# Designing a minibinder against a DUF1440 protein

This site on a DUF1440 domain-containing protein from Geobacteraceae posed a mixed chemical problem. A binder had to cover a nonpolar helical surface, rich in glycine, alanine and valine, beside many arginines and lysines. All structures and binding effects here came from prediction, not from laboratory tests.

Target sequence: MFTGNQASPLERRHPILTGMAAGLVAGAVAGASERLLDRLVSKKQKRRDRKVREGSAHQVAGPRFASKLLGRRLDPQEKRRVNLAFGVVYGLGWGLIHGGLRKRFPVLARWGGLPFAIPFFFACDGVIAPALRLSPRLDRVPWQPSVKEMGNHIAWSAAAEWVHRLAARMR

Starting binder, two helices and 68 residues: KISKKEQEILIFKVIKLVAEIYDLVAKAQEKDDDDDDDDDDDGDELDKKLFKKLKQLIAVLSYLAKYA

Each mutant was built on and compared with the incumbent, the best design so far. Changed residues always belong to the binder.

## Asp42 to Gly and Asp44 to Thr

Neither second-helix aspartate had a steady target contact. With Gly42 and Thr44, predicted binding was essentially unaffected, and the incumbent stayed. Gly42 made no lasting contact and Thr44 only grazed target Arg39, suggesting little had been at stake.

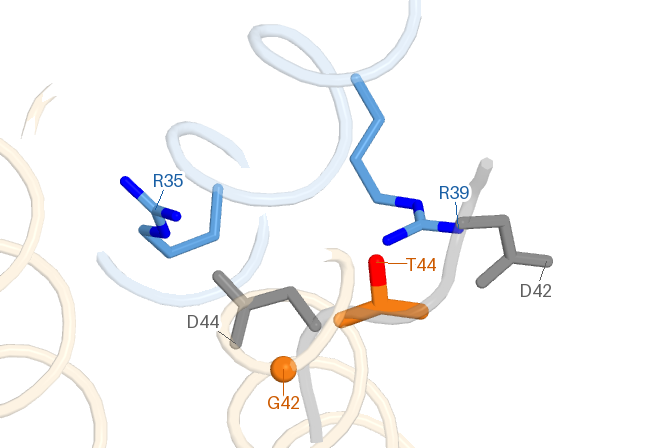
Asp42 to Gly and Asp44 to Thr near target Arg35 and Arg39, with old side chains gray, new ones orange and target residues blue. Throughout, dashed lines are the polar contacts of just the one model drawn; the text follows the consensus of the predictions, so the two can differ.

## Val18 to Thr and Val25 to Asn

In the first helix, binder Val18 touched target Val25, and binder Val25 touched target Gly31. The mutant's modelled hold was about unchanged, and it was not kept. Thr18 made only glancing contacts, while Asn25 hydrogen-bonded to the backbone of target Ala28 and Ala32, perhaps offsetting looser packing.

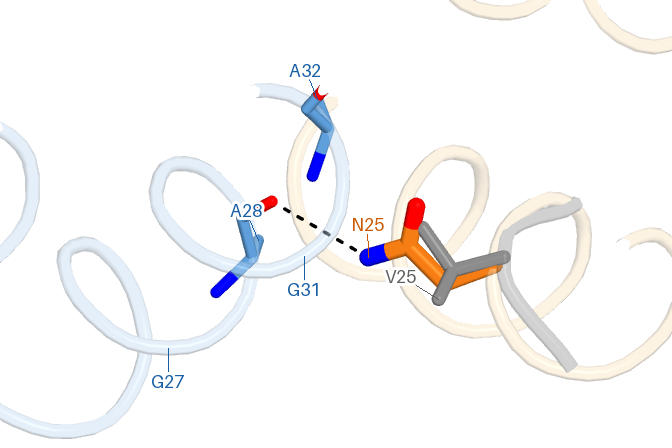
Val25 to Asn beside target Gly27, Ala28, Gly31 and Ala32.

## Ile21 to Lys and Lys27 to Asn

Ile21 rested on target Ala28, and Lys27 on target Arg80 despite their like charges. Given these first-helix changes, predicted binding dropped sharply, and both were discarded. No reliable pose emerged. A charge on the nonpolar surface may have been costly, although neither change was tested alone.

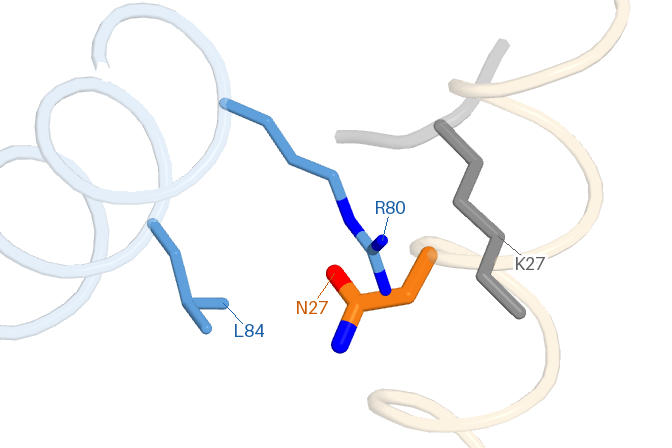
Lys27 to Asn, laid onto the earlier design's pose, near target Arg80 and Leu84.

## Tyr22 to Met and Ala28 to Gln

Tyr22 hydrogen-bonded to the backbone of target Leu24 and covered target Leu24, Gly27, Ala28 and Leu84. Binder Ala28 met target Arg35. Computed binding was greatly diminished, so the incumbent stayed. Gln28 still met Arg35, but Met22 retained only packing against Leu24, making the lost ring and hydroxyl a plausible cause.

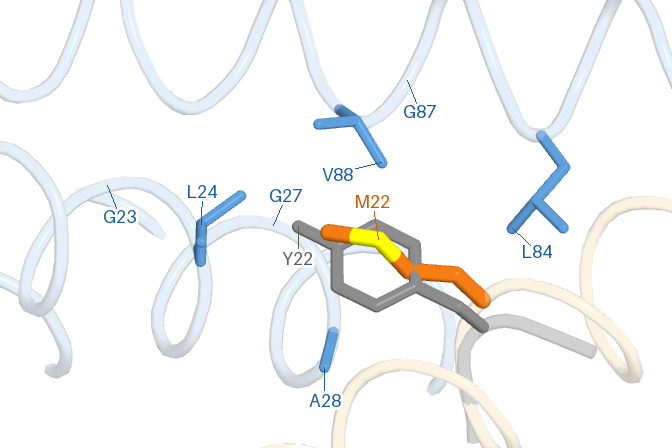
Tyr22 to Met among target Leu24, Gly27, Ala28, Leu84 and Val88.

## Ser62 to Ala and Ala68 to Leu

Ser62, late in the second helix, touched target Trp162, and terminal Ala68 brushed target Arg169 and Met170. This mutant's predicted hold was much stronger, and it became the incumbent. Leu68 settled against target Leu166, Arg169 and Met170, while binder Ala62 and Ala65 both met Trp162. Fuller nonpolar coverage probably helped, though the credit could not be divided.

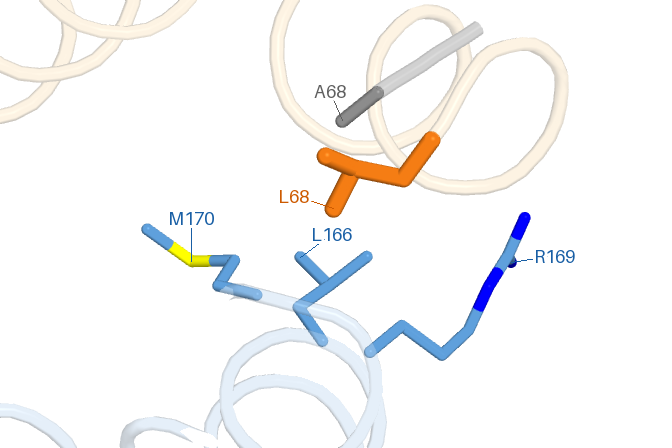
Ala68 to Leu beside target Leu166, Arg169 and Met170.

## Gln7 to Asn and Val18 to Ile

In the first helix, Gln7 lay against target Met170, and Val18 against target Val25 and Ala28. Modelled binding fell steeply, and the mutant was dropped. Its placement was too uncertain for contacts to explain the loss. Since valine-sized threonine had been tolerated, isoleucine may have been too bulky, but shortening Gln7 could also have mattered.

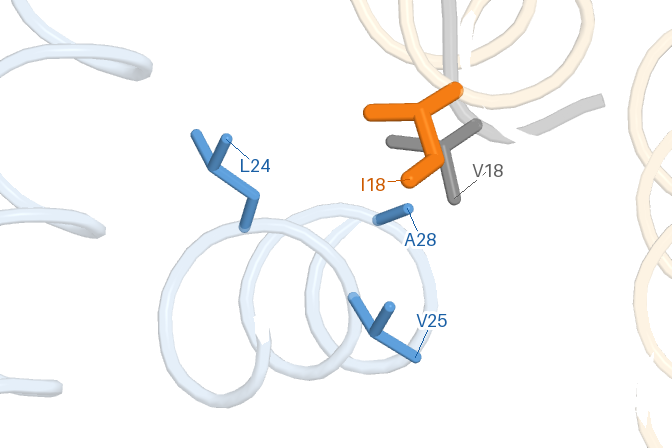
Val18 to Ile near target Leu24, Val25 and Ala28.

## Val25 to Ala and Ala26 to Asp

Binder Val25 covered target Gly31, and neighbouring Ala26 skimmed target Arg80 and Leu84. Predicted binding was diminished, and the incumbent stayed. Ala25 lost steady contact. Asp26 formed a salt bridge with Arg80, but binder Asp23 lost its own, so the mutant apparently gave up packing merely to exchange bridges.

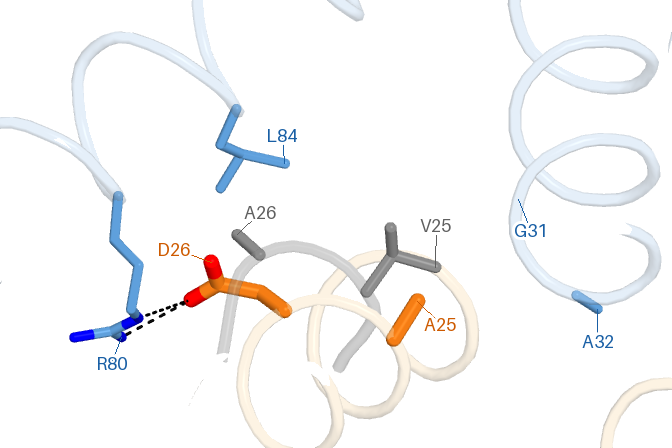
Val25 to Ala and Ala26 to Asp with target Gly31, Ala32, Arg80 and Leu84.

## Ile21 to Thr and Leu50 to Phe

Ile21 sat on target Ala28, and Leu50, in the second helix, on target Ala32 and Arg35. The computed hold was weaker, and neither change was kept. Both new residues retained those partners, while binder Phe51 lost target Arg39. Threonine's polarity or crowding by the added ring may have been responsible.

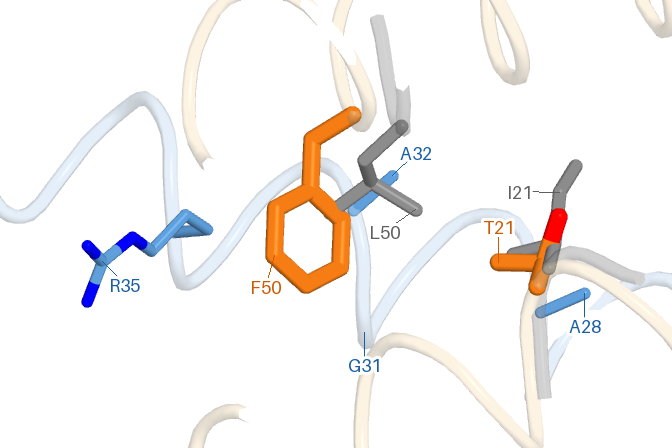
Ile21 to Thr and Leu50 to Phe with target Ala28, Gly31, Ala32 and Arg35.

## Lys4 to Arg and Phe51 to Met

Lys4 hydrogen-bonded to the backbone of target Arg171, and Phe51 spanned target Arg35, Leu36 and Arg39. Expected binding stayed roughly level, leaving the incumbent in place. Arg4 scarcely reached Arg171 and Met51 kept only Leu36, suggesting that the lost contacts were dispensable.

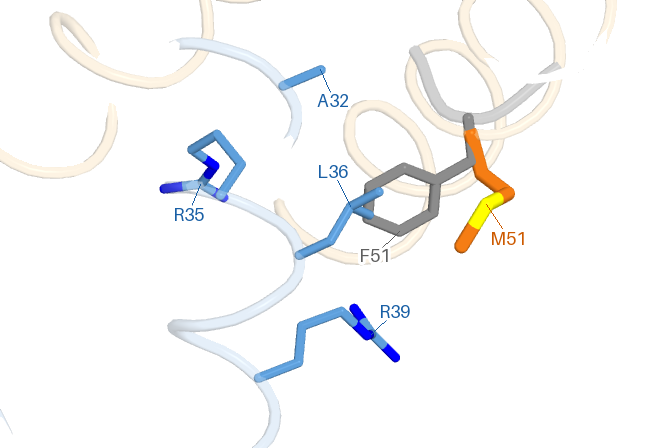
Phe51 to Met beside target Ala32, Arg35, Leu36 and Arg39.

## Gly43 to Ile and Lys48 to Glu

Neither second-helix residue touched the target steadily. Predicted binding was enhanced by the pair, and this mutant became the incumbent. Ile43 only grazed target Arg35 and Glu48 had no steady partner. Elsewhere, binder Gln29 gained a hydrogen bond to Arg35, and binder Asp40 replaced Asp39 in bridging to target Lys43. The benefit was probably indirect, perhaps from a firmer helix or more negative charge near a basic surface.

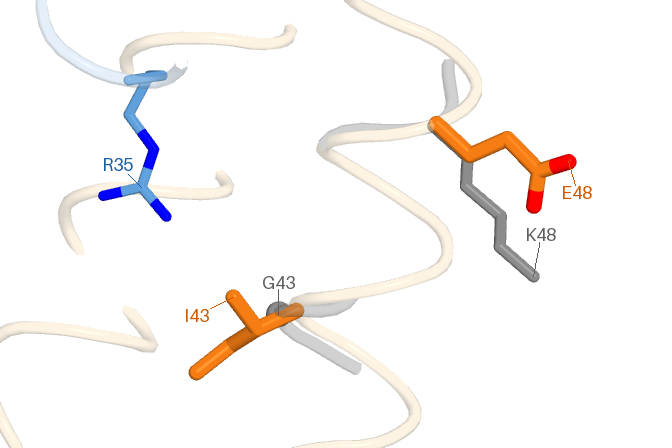
Gly43 to Ile and Lys48 to Glu with target Arg35.

## Gln7 to Ile and Ala28 to Trp

Gln7 contacted target Met170, and binder Ala28 contacted target Arg35. The mutant's modelled hold was much weaker, and it was discarded. Ile7 hardly reached Met170, while Trp28 spread over target Glu34, Arg35 and Asp38. Binder Gln29 and Asp32 lost their polar bonds to Arg35, as did Asp44 to target Arg39. The large ring may have disrupted this network.

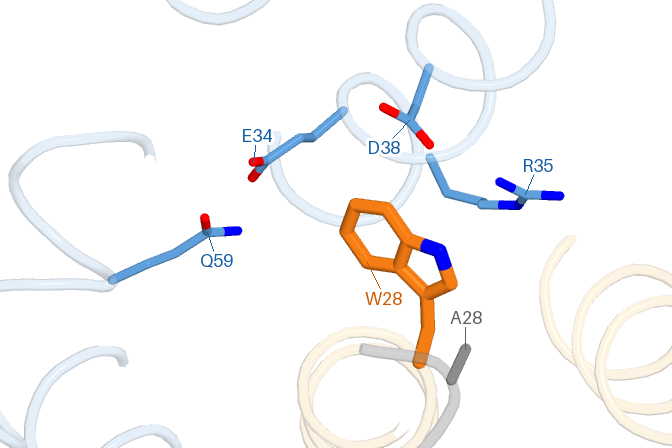
Ala28 to Trp among target Glu34, Arg35, Asp38 and Gln59.

## Val18 to Thr and Asp47 to Glu

Val18 touched target Val25 and Ala28, while second-helix Asp47 formed salt bridges with target Arg35 and Arg39. Computed binding stayed about level, and the incumbent remained. Thr18 again made only light contact, and Glu47 preserved both bridges, suggesting that charge mattered more than length there.

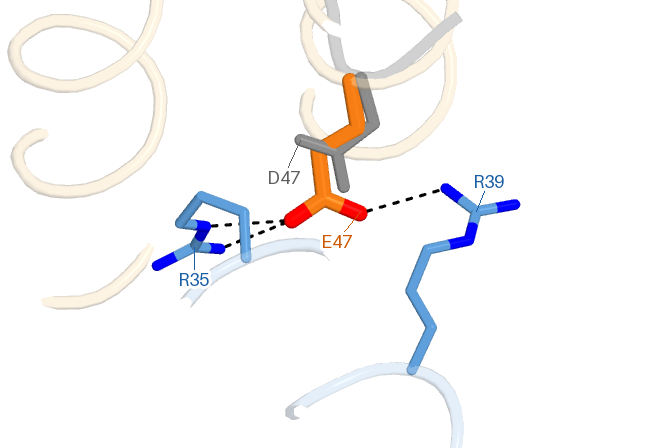
Asp47 to Glu with target Arg35 and Arg39.

## Asp32 to Glu and Leu57 to His

Asp32 paired with target Arg35 near the like-charged target Asp38, and Leu57 lightly touched target Val29. Predicted binding was greatly reduced, and the mutant was dropped. Glu32 kept its bridge and added one to target Lys46, while His57 grazed target Val25 and Val29. Binder Leu54 lost Val29 and binder Ala65 lost target Trp162, so the polar histidine may have unsettled second-helix packing.

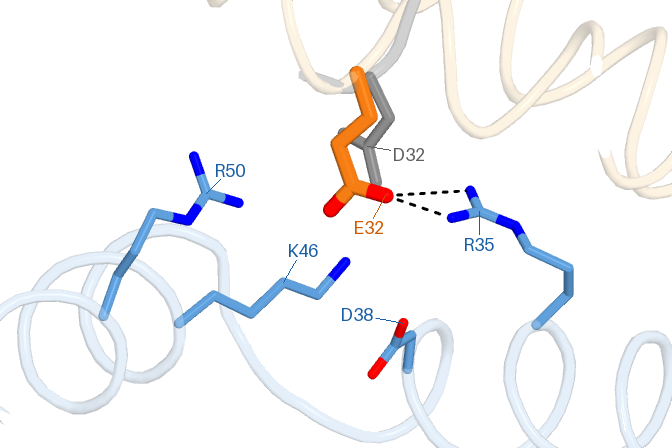
Asp32 to Glu among target Arg35, Asp38, Lys46 and Arg50.

## Gln29 to Phe and Leu61 to Gln

Gln29 hydrogen-bonded to target Arg35 and touched target Gln59. Leu61 lay on target Trp162 and Leu166. The computed hold was far weaker, so the incumbent stayed. Phe29 packed against target Glu34, Arg35 and Gln59 without the hydrogen bond. Gln61 lost Leu166, and binder Ala62 and Ala65 left Trp162. Either reversal of polarity could have caused the loss.

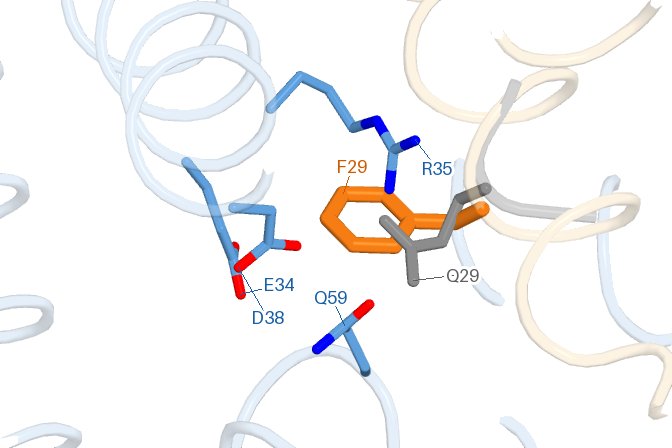
Gln29 to Phe among target Glu34, Arg35, Asp38 and Gln59.

## Asp39 to Asn and Asp47 to Glu

In the second helix, Asp39 had no steady partner, while Asp47 bridged target Arg35 and Arg39. Modelled binding stayed near level, and neither change was kept. Asn39 remained free and Glu47 again held both arginines, which probably explained the tolerance.

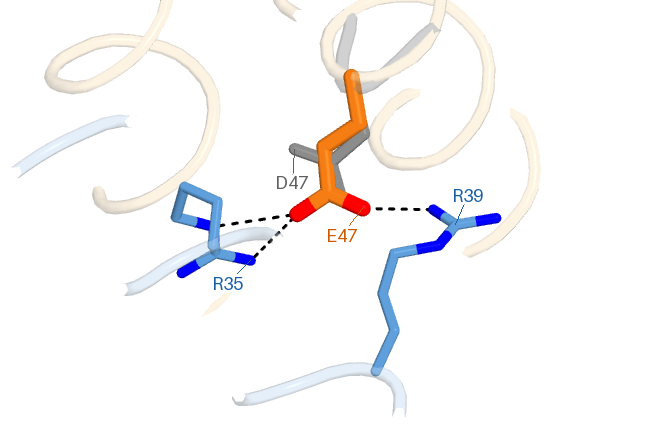
Asp47 to Glu beside target Arg35 and Arg39.

## Asp47 to Ala and Leu68 to Met

Asp47 paired with those same arginines, and Leu68 covered target Leu166, Arg169 and Met170. Predicted binding was severely diminished, and the incumbent stayed. Ala47 lost both salt bridges, and Met68 lost Arg169. Because glutamate had been tolerated at position 47, the missing charge was a likely cause, though Met68 may have contributed.

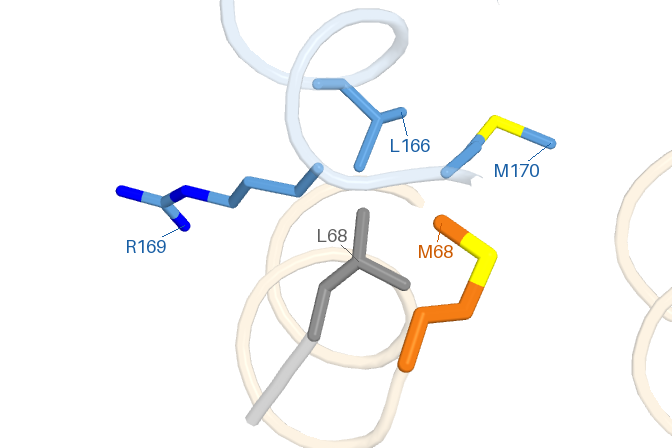
Leu68 to Met beside target Leu166, Arg169 and Met170.

## Glu30 to Val and Glu45 to Arg

First-helix Glu30 formed a salt bridge with target Arg80, while second-helix Glu45 had no steady contact. The mutant's expected hold was about unchanged, and it was not kept. Val30 packed against target Pro76, Lys79 and Arg80, and Arg45 stayed free. That packing, and a new bridge from binder Asp35 to target Arg50, may have offset the lost pairing.

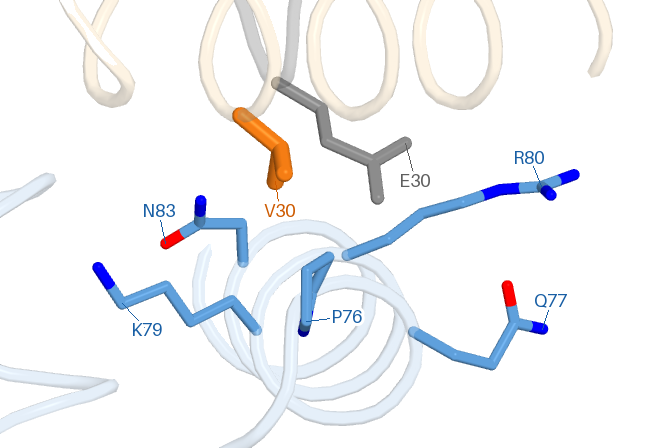
Glu30 to Val near target Pro76, Lys79 and Arg80.

## The resulting design

The best design carried Gly43 to Ile, Lys48 to Glu, Ser62 to Ala and Ala68 to Leu. Its predicted binding was far better than the start's, with a confidently modelled interface.

Final sequence: KISKKEQEILIFKVIKLVAEIYDLVAKAQEKDDDDDDDDDDDIDELDEKLFKKLKQLIAVLAYLAKYL

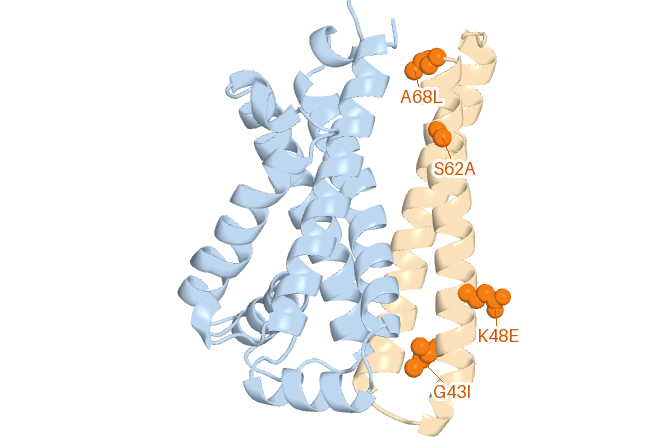
The final complex, with the target pale blue, the binder pale orange and side chains that differ from the start as orange spheres.

## What this target wants from a binder

On the target's nonpolar helix, the predictions favored binder Tyr22, with its ring and backbone hydrogen bond, flanked by Ile21 and a valine-sized residue at 18. Position 25 seemed to need enough reach to meet target Gly31. Around target Trp162, Leu166 and Met170, they favored nonpolar binder residues: Leu61, Ala62, Ala65 and Leu68.

Near target Arg35 and Arg39, they favored either acidic residue at binder position 47, a hydrogen-bonding Gln29 and a small Ala28, with Ile43 and Glu48 helping as a pair. Positions 4, 30 and 51 tolerated the substitutions tried.

The predictions argued against polar residues at binder positions 21, 57 and 61, bulk at 28, and loss of the Tyr22 ring or the charge at 47. Since all changes came in pairs, each single-position preference remains an inference.